# Shaping a minibinder for S-adenosylmethionine decarboxylase

A lone tryptophan stands among the valines, histidines and aspartates of a β-sheet in the S-adenosylmethionine decarboxylase proenzyme from Pseudomonadota. This sheet is the target of a helical, 70-residue minibinder.

Target sequence: MKNLQSVVPIAPAATPRKATGLHLIGDLYGCLCDSRLMLDAEYLETFCKERVAAAGLTAVGSLFHSFGEGGGVTGVVVLAESHLSIHTWPEAGYVTLDVYVCNYTANNRPKAQKLFDDLQAAFNPKDPHLHRVDRA

Starting binder: MKASDLSPIELRIIDSKILSYFVVRKFGYENPDFDEEDFKEYVKIALEAMDNGEGEETKEAIEFIKEYLN

Predicted structure:
């Protein structure tokens, strides 16, 4: 994929299933959070699935992995049409957070925003760097 | 497509997509976003970025996959 802007816009009347998607990106620095969110893959997985449900989204599966002492957790929750992914670096207090939803069958943008906001709040970063990308 | 043609944000999106696509493929979940050719291309891009020393945005998904291939 060379350039996201090179995607030809979809005419609304011609292709109704070609809904826009939303990718919310967080680079979360200086996280002051429960250490289990950074170090414990099972705890983080359960927490993420609870936040997915609370946002009104549907998880279809997940996989979380701890890299052991000195390493963080990497995980993904697969949603019905999209996903949530997280990487943690406990030694640096750093988290990367990605929430993607597409709107093939429903407008998931408010749900994605709620999920993203809930997760960001839980990590409690001192210096969040946030990005919002509309997928075309 | 070359990794050097992509912005850091685009590489970050690719890292996240690789994670999702790997799990979808590995466990056979249904997910209409998944595409086998996109998955292969994204992994190729991530590996190129790592070779170029530009891999911060994409290397974590590759390290994750390696833990489950071994």
């Amino acid at each position: 994929m060379k350039n996201l802007q090179s995607v030809v816009p979809i005419a609304p009347a011609a292709t109704p299933r070609k809904a826009t998607g939303l990718h919310l990106i967080g680079d979360l620095y200086g996280c002051l959070c429960d250490s289990r969110l950074m170090l414990d893959a099972e705890y983080l997985e359960t927490f993420c699935k609870e936040r997915v449900a609370a946002a009104g989204l549907t998880a279809v599966g997940s996989l979380f992995h701890s890299f052991g002492e000195g390493g963080g957790v990497t995980g993904v929750v697969v949603l019905a049409e999209s996903h949530l992914s997280i990487h943690t670096w406990p030694e640096a207090g750093y988290v990367t957070l990605d929430v993607y939803v597409c709107n093939y069958t429903a407008n998931n943008r408010p749900k994605a925003q709620k999920l993203f906001d809930d997760l960001q709040a839980a990590f409690n970063p001192k210096d969040p760097h946030l990005h919002r990308v509309d997928r075309a | 497509m070359k990794a050097s043609d992509l912005s850091p944000i685009e590489l970050r999106i690719i890292d996240s997509k690789i994670l999702s696509y790997f799990v979808v493929r590995k466990f056979g979940y249904e997910n209409p976003d998944f595409d086998e050719e996109d998955f292969k291309e994204y992994v190729k891009i991530a590996l190129e970025a790592m070779d170029n020393g530009e891999g911060e945005e994409t290397k974590e998904a590759i390290e994750f996959i390696k833990e489950y291939l071994n």

Every structure and binding effect here is computed, not measured. Each mutant makes one substitution in the template, the best binder so far.

## 1. I18V

How does I18V affect binding, given that binder Ile18 has no lasting target contact? Predicted binding is about the same, so the template stays. Valine also keeps clear of the target, which may explain the tolerance.

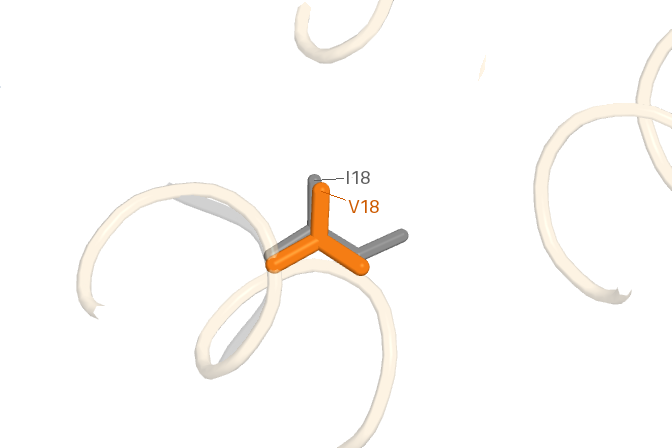
I18V, with the old side chain gray and the new orange; target residues, blue in close-ups, are too distant to appear. Only one of the repeated predictions is pictured each time, with dashes for its possible hydrogen bonds; some don't hold up in repeat predictions, and the text doesn't count them.

## 2. D33N

Binder loop residue Asp33 rests against target Tyr100. Is binding worse or better with D33N? Worse, by prediction. Asparagine hydrogen-bonds to the backbone of target Glu81, but binder Asn31 loses target Val78 and Leu79, suggesting an unsettled loop.

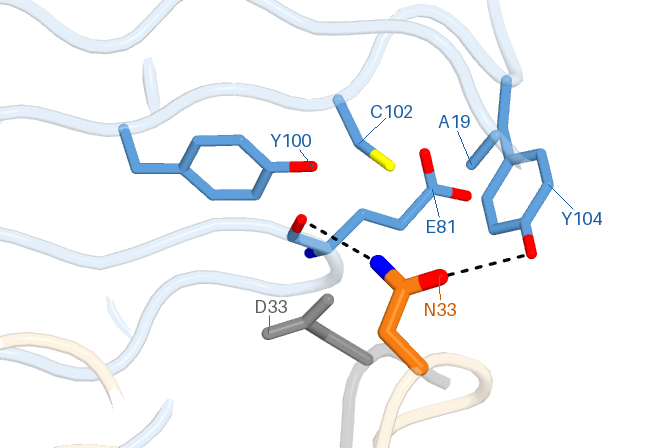
D33N near target Glu81 and Tyr100.

## 3. Y68N

Binder Tyr68, in helix 3, lies against target Leu63 and His65 and hydrogen-bonds to the latter. Is it fair to call Y68N an improvement? No, predicted binding is far worse. No reliable bound structure emerges; asparagine is probably too small to replace the ring.

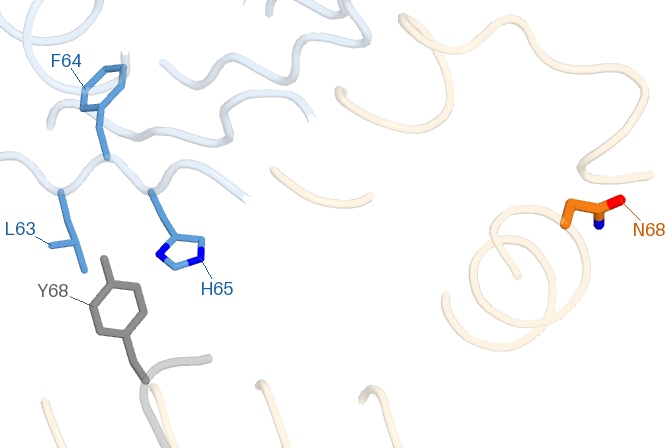
Y68N overlaid on the template's pose, near target Leu63 and His65.

## 4. F64L

Binder Phe64, in helix 3, covers target Leu63, His65 and Thr74. Would F64L make the binder better? Probably not; it is predicted to be worse. Leucine keeps those partners, but binder Tyr68 loses its hydrogen bond to target His65. The larger ring may help organize this patch.

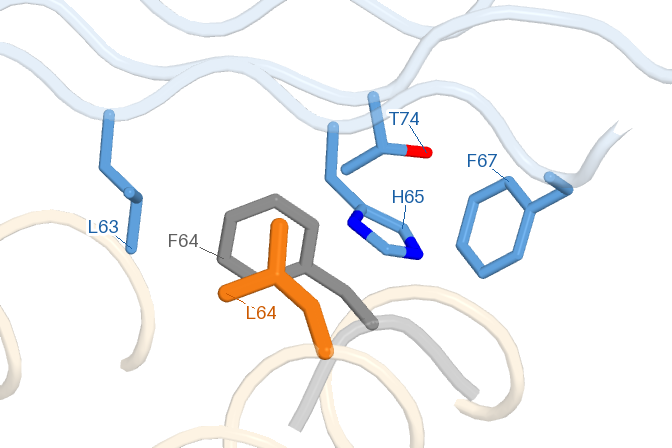
F64L near target Leu63, His65 and Thr74.

## 5. Y29M

Binder loop residue Tyr29 lies over target Val60 and Gly61. What does Y29M do? Predicted binding suffers. Methionine keeps both partners and reaches target Val78, which binder Asn31 loses, so it may intrude on its neighbor.

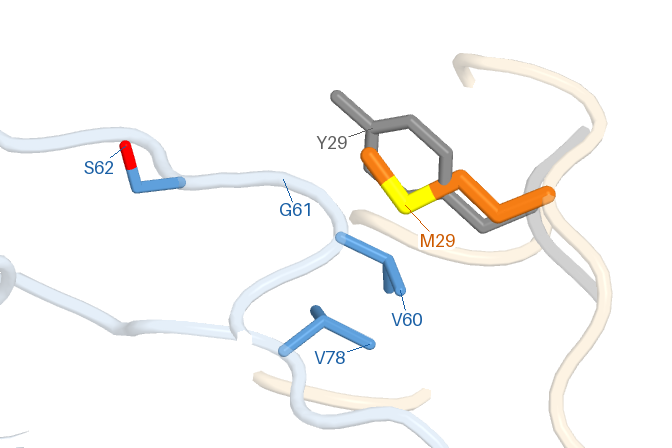
Y29M near target Val60, Gly61 and Val78.

## 6. Y29V

Is binding worse or better when Y29V removes that ring from target Val60 and Gly61? Neither; the prediction is about unchanged, and tyrosine stays. Valine touches only Val60, suggesting that the Gly61 contact is dispensable.

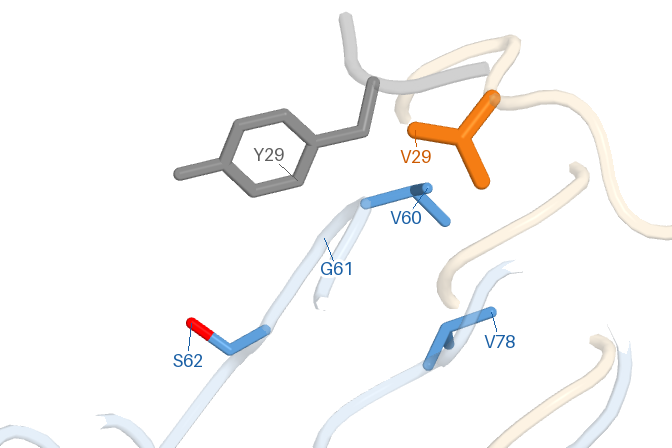
Y29V near target Val60 and Gly61.

## 7. E60R

Binder Glu60, in helix 3, leans on target Trp89. Does a claim that E60R binds better hold up? Yes, in the prediction, and this mutant becomes the template. Arginine lies against target Phe67, His87 and Trp89, and hydrogen-bonds to Thr74 and the backbones of Val73 and Thr88. Its long chain and flat, hydrogen-donating tip seem to suit this mix of rings and oxygens.

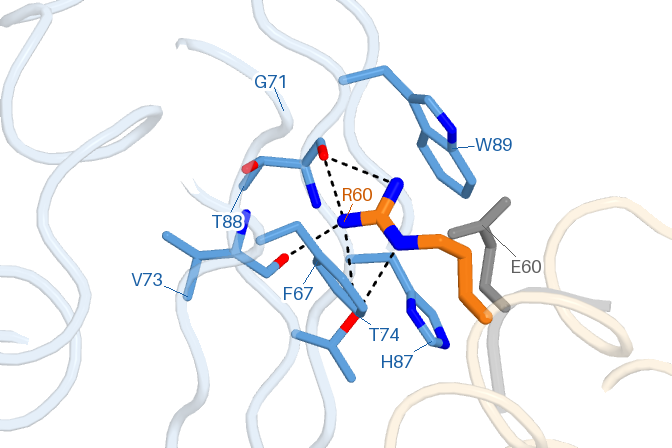
E60R near target Phe67, Val73, Thr74, His87, Thr88 and Trp89.

## 8. K17D

Binder Lys17, in helix 1, sits near the like charge of target Arg135. Would K17D help? Probably not; predicted binding looks unchanged, and lysine stays. Aspartate forms a salt bridge with Arg135, perhaps offset by its poorer fit in a helix.

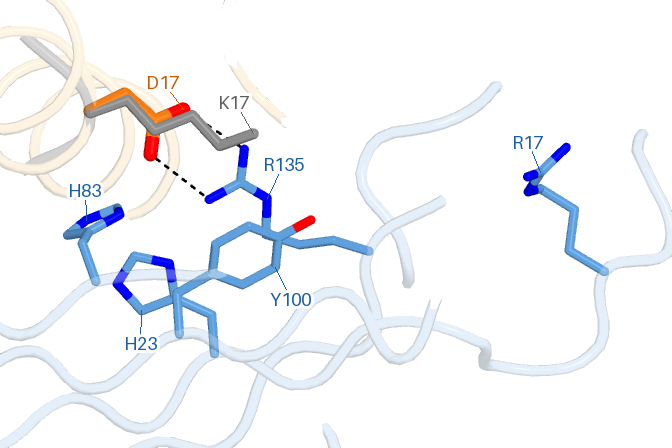
K17D near target Arg135.

## 9. V24M

Binder Val24, in helix 1, meets target Val78. What is the effect of V24M? Predicted binding suffers greatly. Methionine still meets Val78, but the binder loop loses contacts with target Gly61, Leu79 and Glu81. The longer side chain may wedge the loop away.

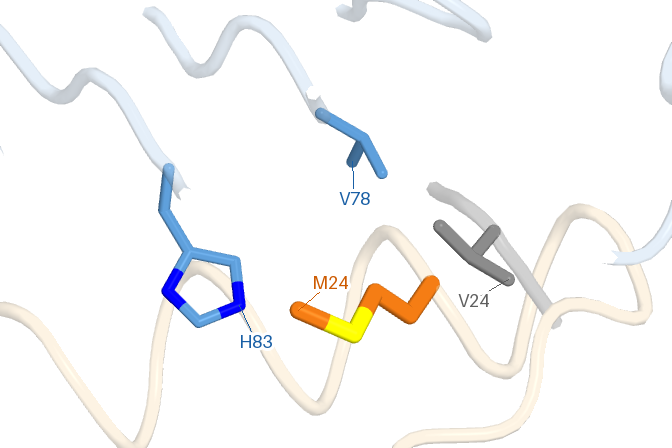
V24M near target Val78 and His83.

## 10. I9W

Binder Ile9, in helix 1, touches target His131. Is binding worse or better with I9W? Far worse, as computed. The mutant cannot be placed reliably on the target, so crowding by the bulky indole is only a plausible guess.

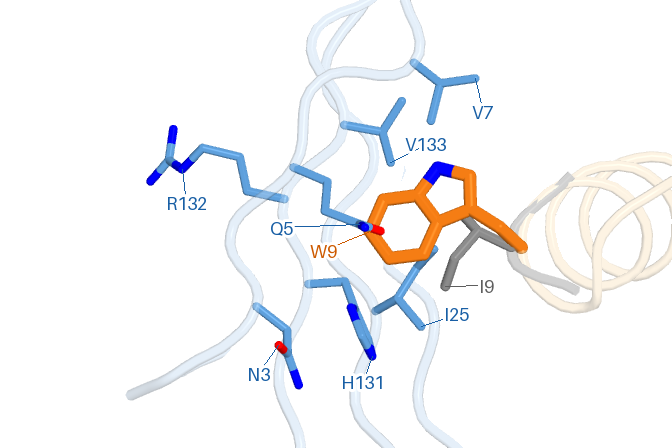
I9W overlaid on the template's pose, near target Ile25 and His131.

## 11. Y29N

Y29N replaces the binder ring lying over target Val60 and Gly61. Would you agree that it binds better? The prediction disagrees: it binds far worse. Asparagine only grazes target Val60 and Val78, and the loop loses contacts with target Leu79 and Glu81. A small polar group seems a poor match for this nonpolar patch.

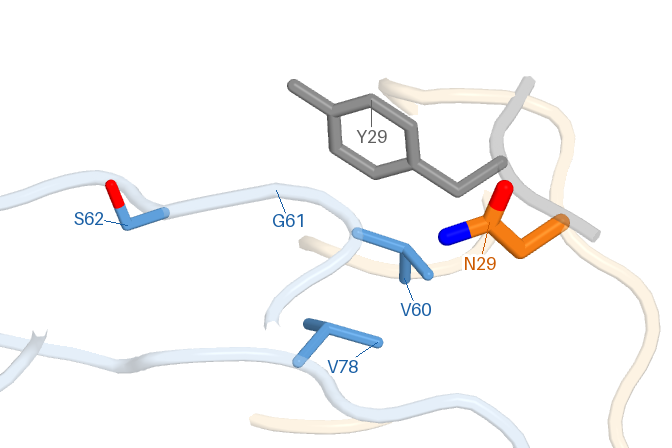
Y29N near target Val60, Gly61 and Val78.

## 12. M50K

Binder Met50, in helix 2, has no persistent target contact. Would M50K make the binder better? Probably, yes: predicted binding improves, and the substitution joins E60R in the template. Lysine makes no lasting contact either, so the contacts leave this gain unexplained.

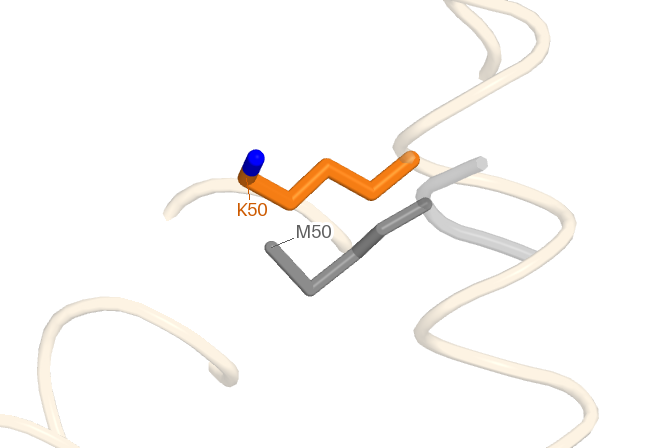
M50K, with no target residue close enough to draw.

## 13. R60H

Binder Arg60 touches target Phe67, His87 and Trp89 and hydrogen-bonds to Val73, Thr74 and Thr88. How does R60H affect binding? Modelled binding suffers. Histidine keeps His87 and Trp89 but loses Phe67 and the hydrogen bonds, probably for lack of reach.

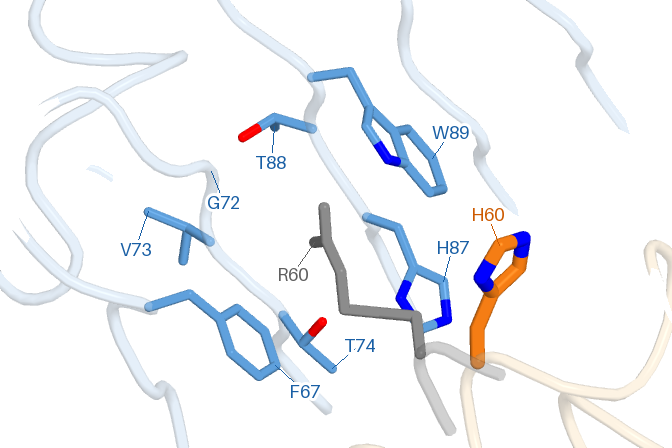
R60H near target Phe67, His87 and Trp89.

## 14. I18V

Binder Ile18, in helix 1, still makes no regular target contact. Is binding worse or better with I18V on the current template? Worse, by prediction. Valine stays off the target, but binder Ser16 loses a backbone hydrogen bond to target His83. The effect seems indirect and dependent on the surrounding sequence.

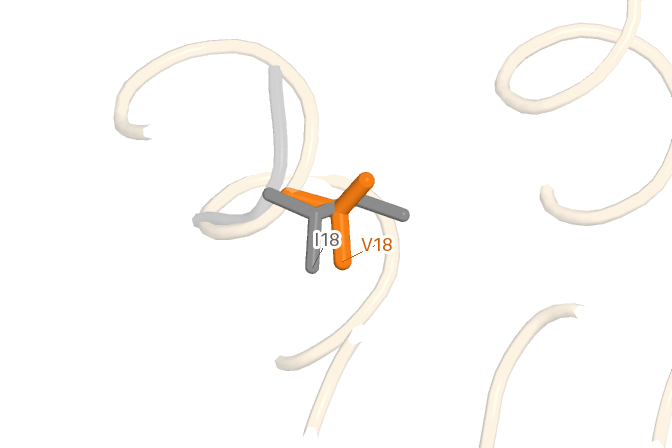
I18V, with no target residue close enough to draw.

## 15. D33N

Binder Asp33 now only brushes target Glu81 and Tyr100. Can D33N be called an improvement here? No, predicted binding is worse again. Asparagine bonds to the Glu81 backbone while binder Asn31 loses target Val78 and Ser82, apparently another poor trade.

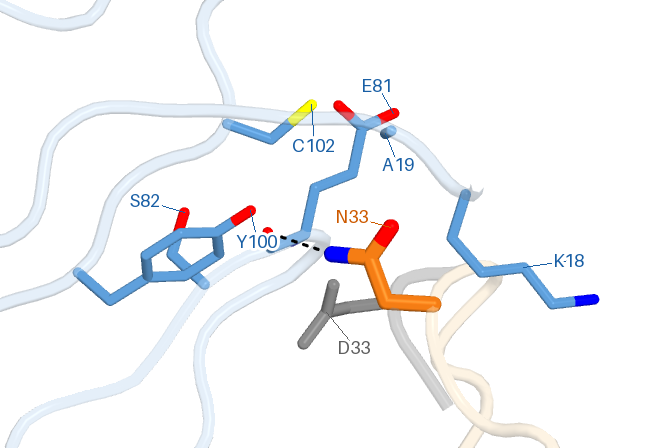
D33N near target Glu81, Ser82 and Tyr100.

## 16. N31E

Binder loop residue Asn31 touches target Val78 and hydrogen-bonds to the backbones of Leu79 and Ser82. Would N31E help? Probably not; the prediction is far worse. Glutamate exchanges all this for a bond to the backbone of target Glu81. Longer and lacking an amide donor, it probably cannot anchor the loop in the same way.

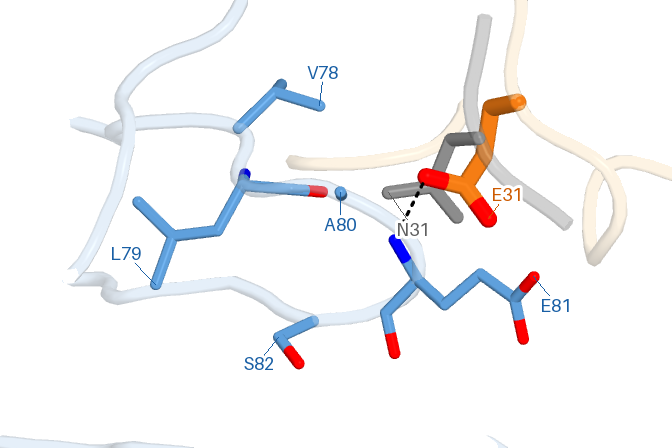
N31E near target Val78, Leu79, Glu81 and Ser82.

## 17. L19Y

Binder Leu19, in helix 1, sits on target Thr74 and Val76. What does L19Y do? Predicted binding suffers badly. Tyrosine keeps both and reaches target His87, but the binder shifts position, suggesting that the ring is too large for this space.

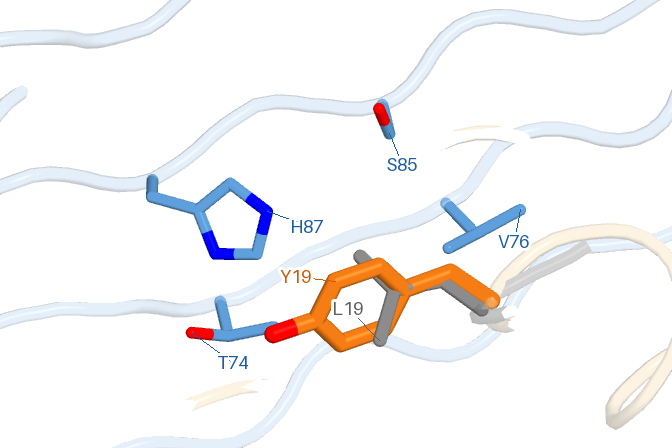
L19Y near target Thr74, Val76 and His87.

## 18. R60L

Binder Arg60 combines hydrogen bonds with packing against target Phe67, His87 and Trp89. Is binding worse or better with R60L? Worse, as modelled. Leucine touches the same rings without the hydrogen bonds, which suggests that packing alone is not enough.

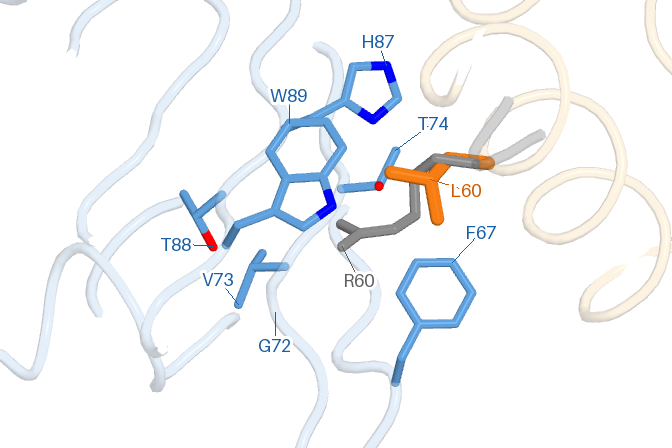
R60L near target Phe67, His87 and Trp89.

## 19. Y29W

Y29W enlarges the binder ring over target Val60 and Gly61. Is it fair to say this mutant beats the template? No, predicted binding is about equal, and tyrosine stays. Tryptophan adds target Ser62 and Val78, but binder Leu19 loses target Thr74 and binder Val23 loses Val78, perhaps cancelling the gain.

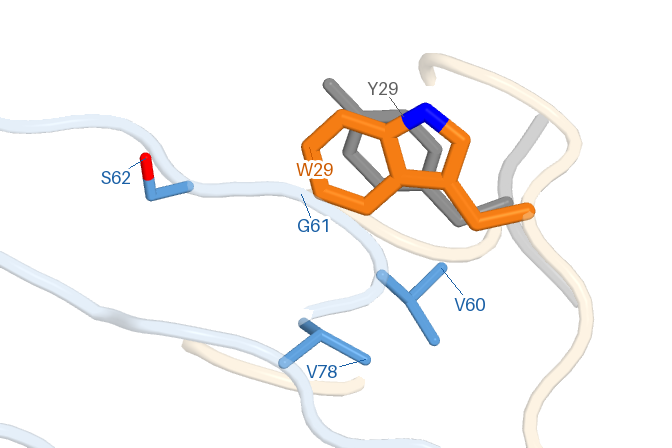
Y29W near target Val60, Gly61, Ser62 and Val78.

## What this target wants

The best design carries E60R and M50K. It is predicted to bind far better than the starting binder, with a confidently modelled interface.

Final binder: MKASDLSPIELRIIDSKILSYFVVRKFGYENPDFDEEDFKEYVKIALEAKDNGEGEETKRAIEFIKEYLN

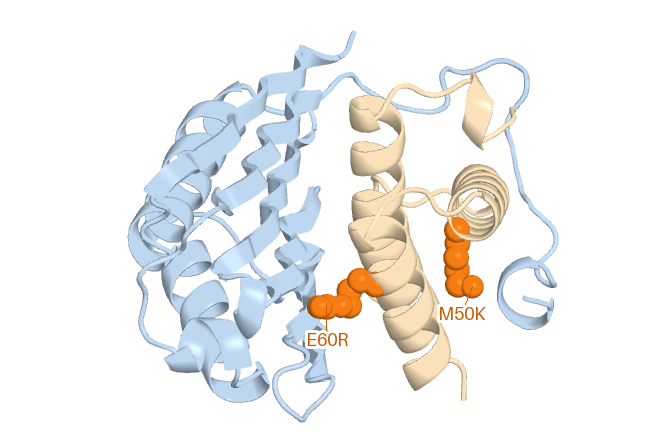
The final complex, with the target pale blue, the binder pale orange, and E60R and M50K as orange spheres.

The predictions favor a helix laid across the sheet with modestly sized aliphatic side chains at binder Ile9, Leu19 and Val24. Binder Arg12 forms salt bridges with target Asp27 and Asp98, and binder Ser16 hydrogen-bonds to target His83 and Ser85, though no mutant tests either position.

On binder helix 3, they favor the rings of Phe64 and Tyr68 over target Leu63 and His65, and an arginine at position 60 that both packs and hydrogen-bonds beside target Trp89. In the binder loop, they favor Asn31 for backbone hydrogen bonds, Asp33 nearby, and tyrosine, valine or tryptophan at position 29. Away from the interface, they prefer binder Lys50 and Ile18, for uncertain reasons.

The predictions argue against extra bulk at binder positions 9, 19 and 24, methionine or asparagine at 29, and new contacts that cost Asn31 its hold on the target.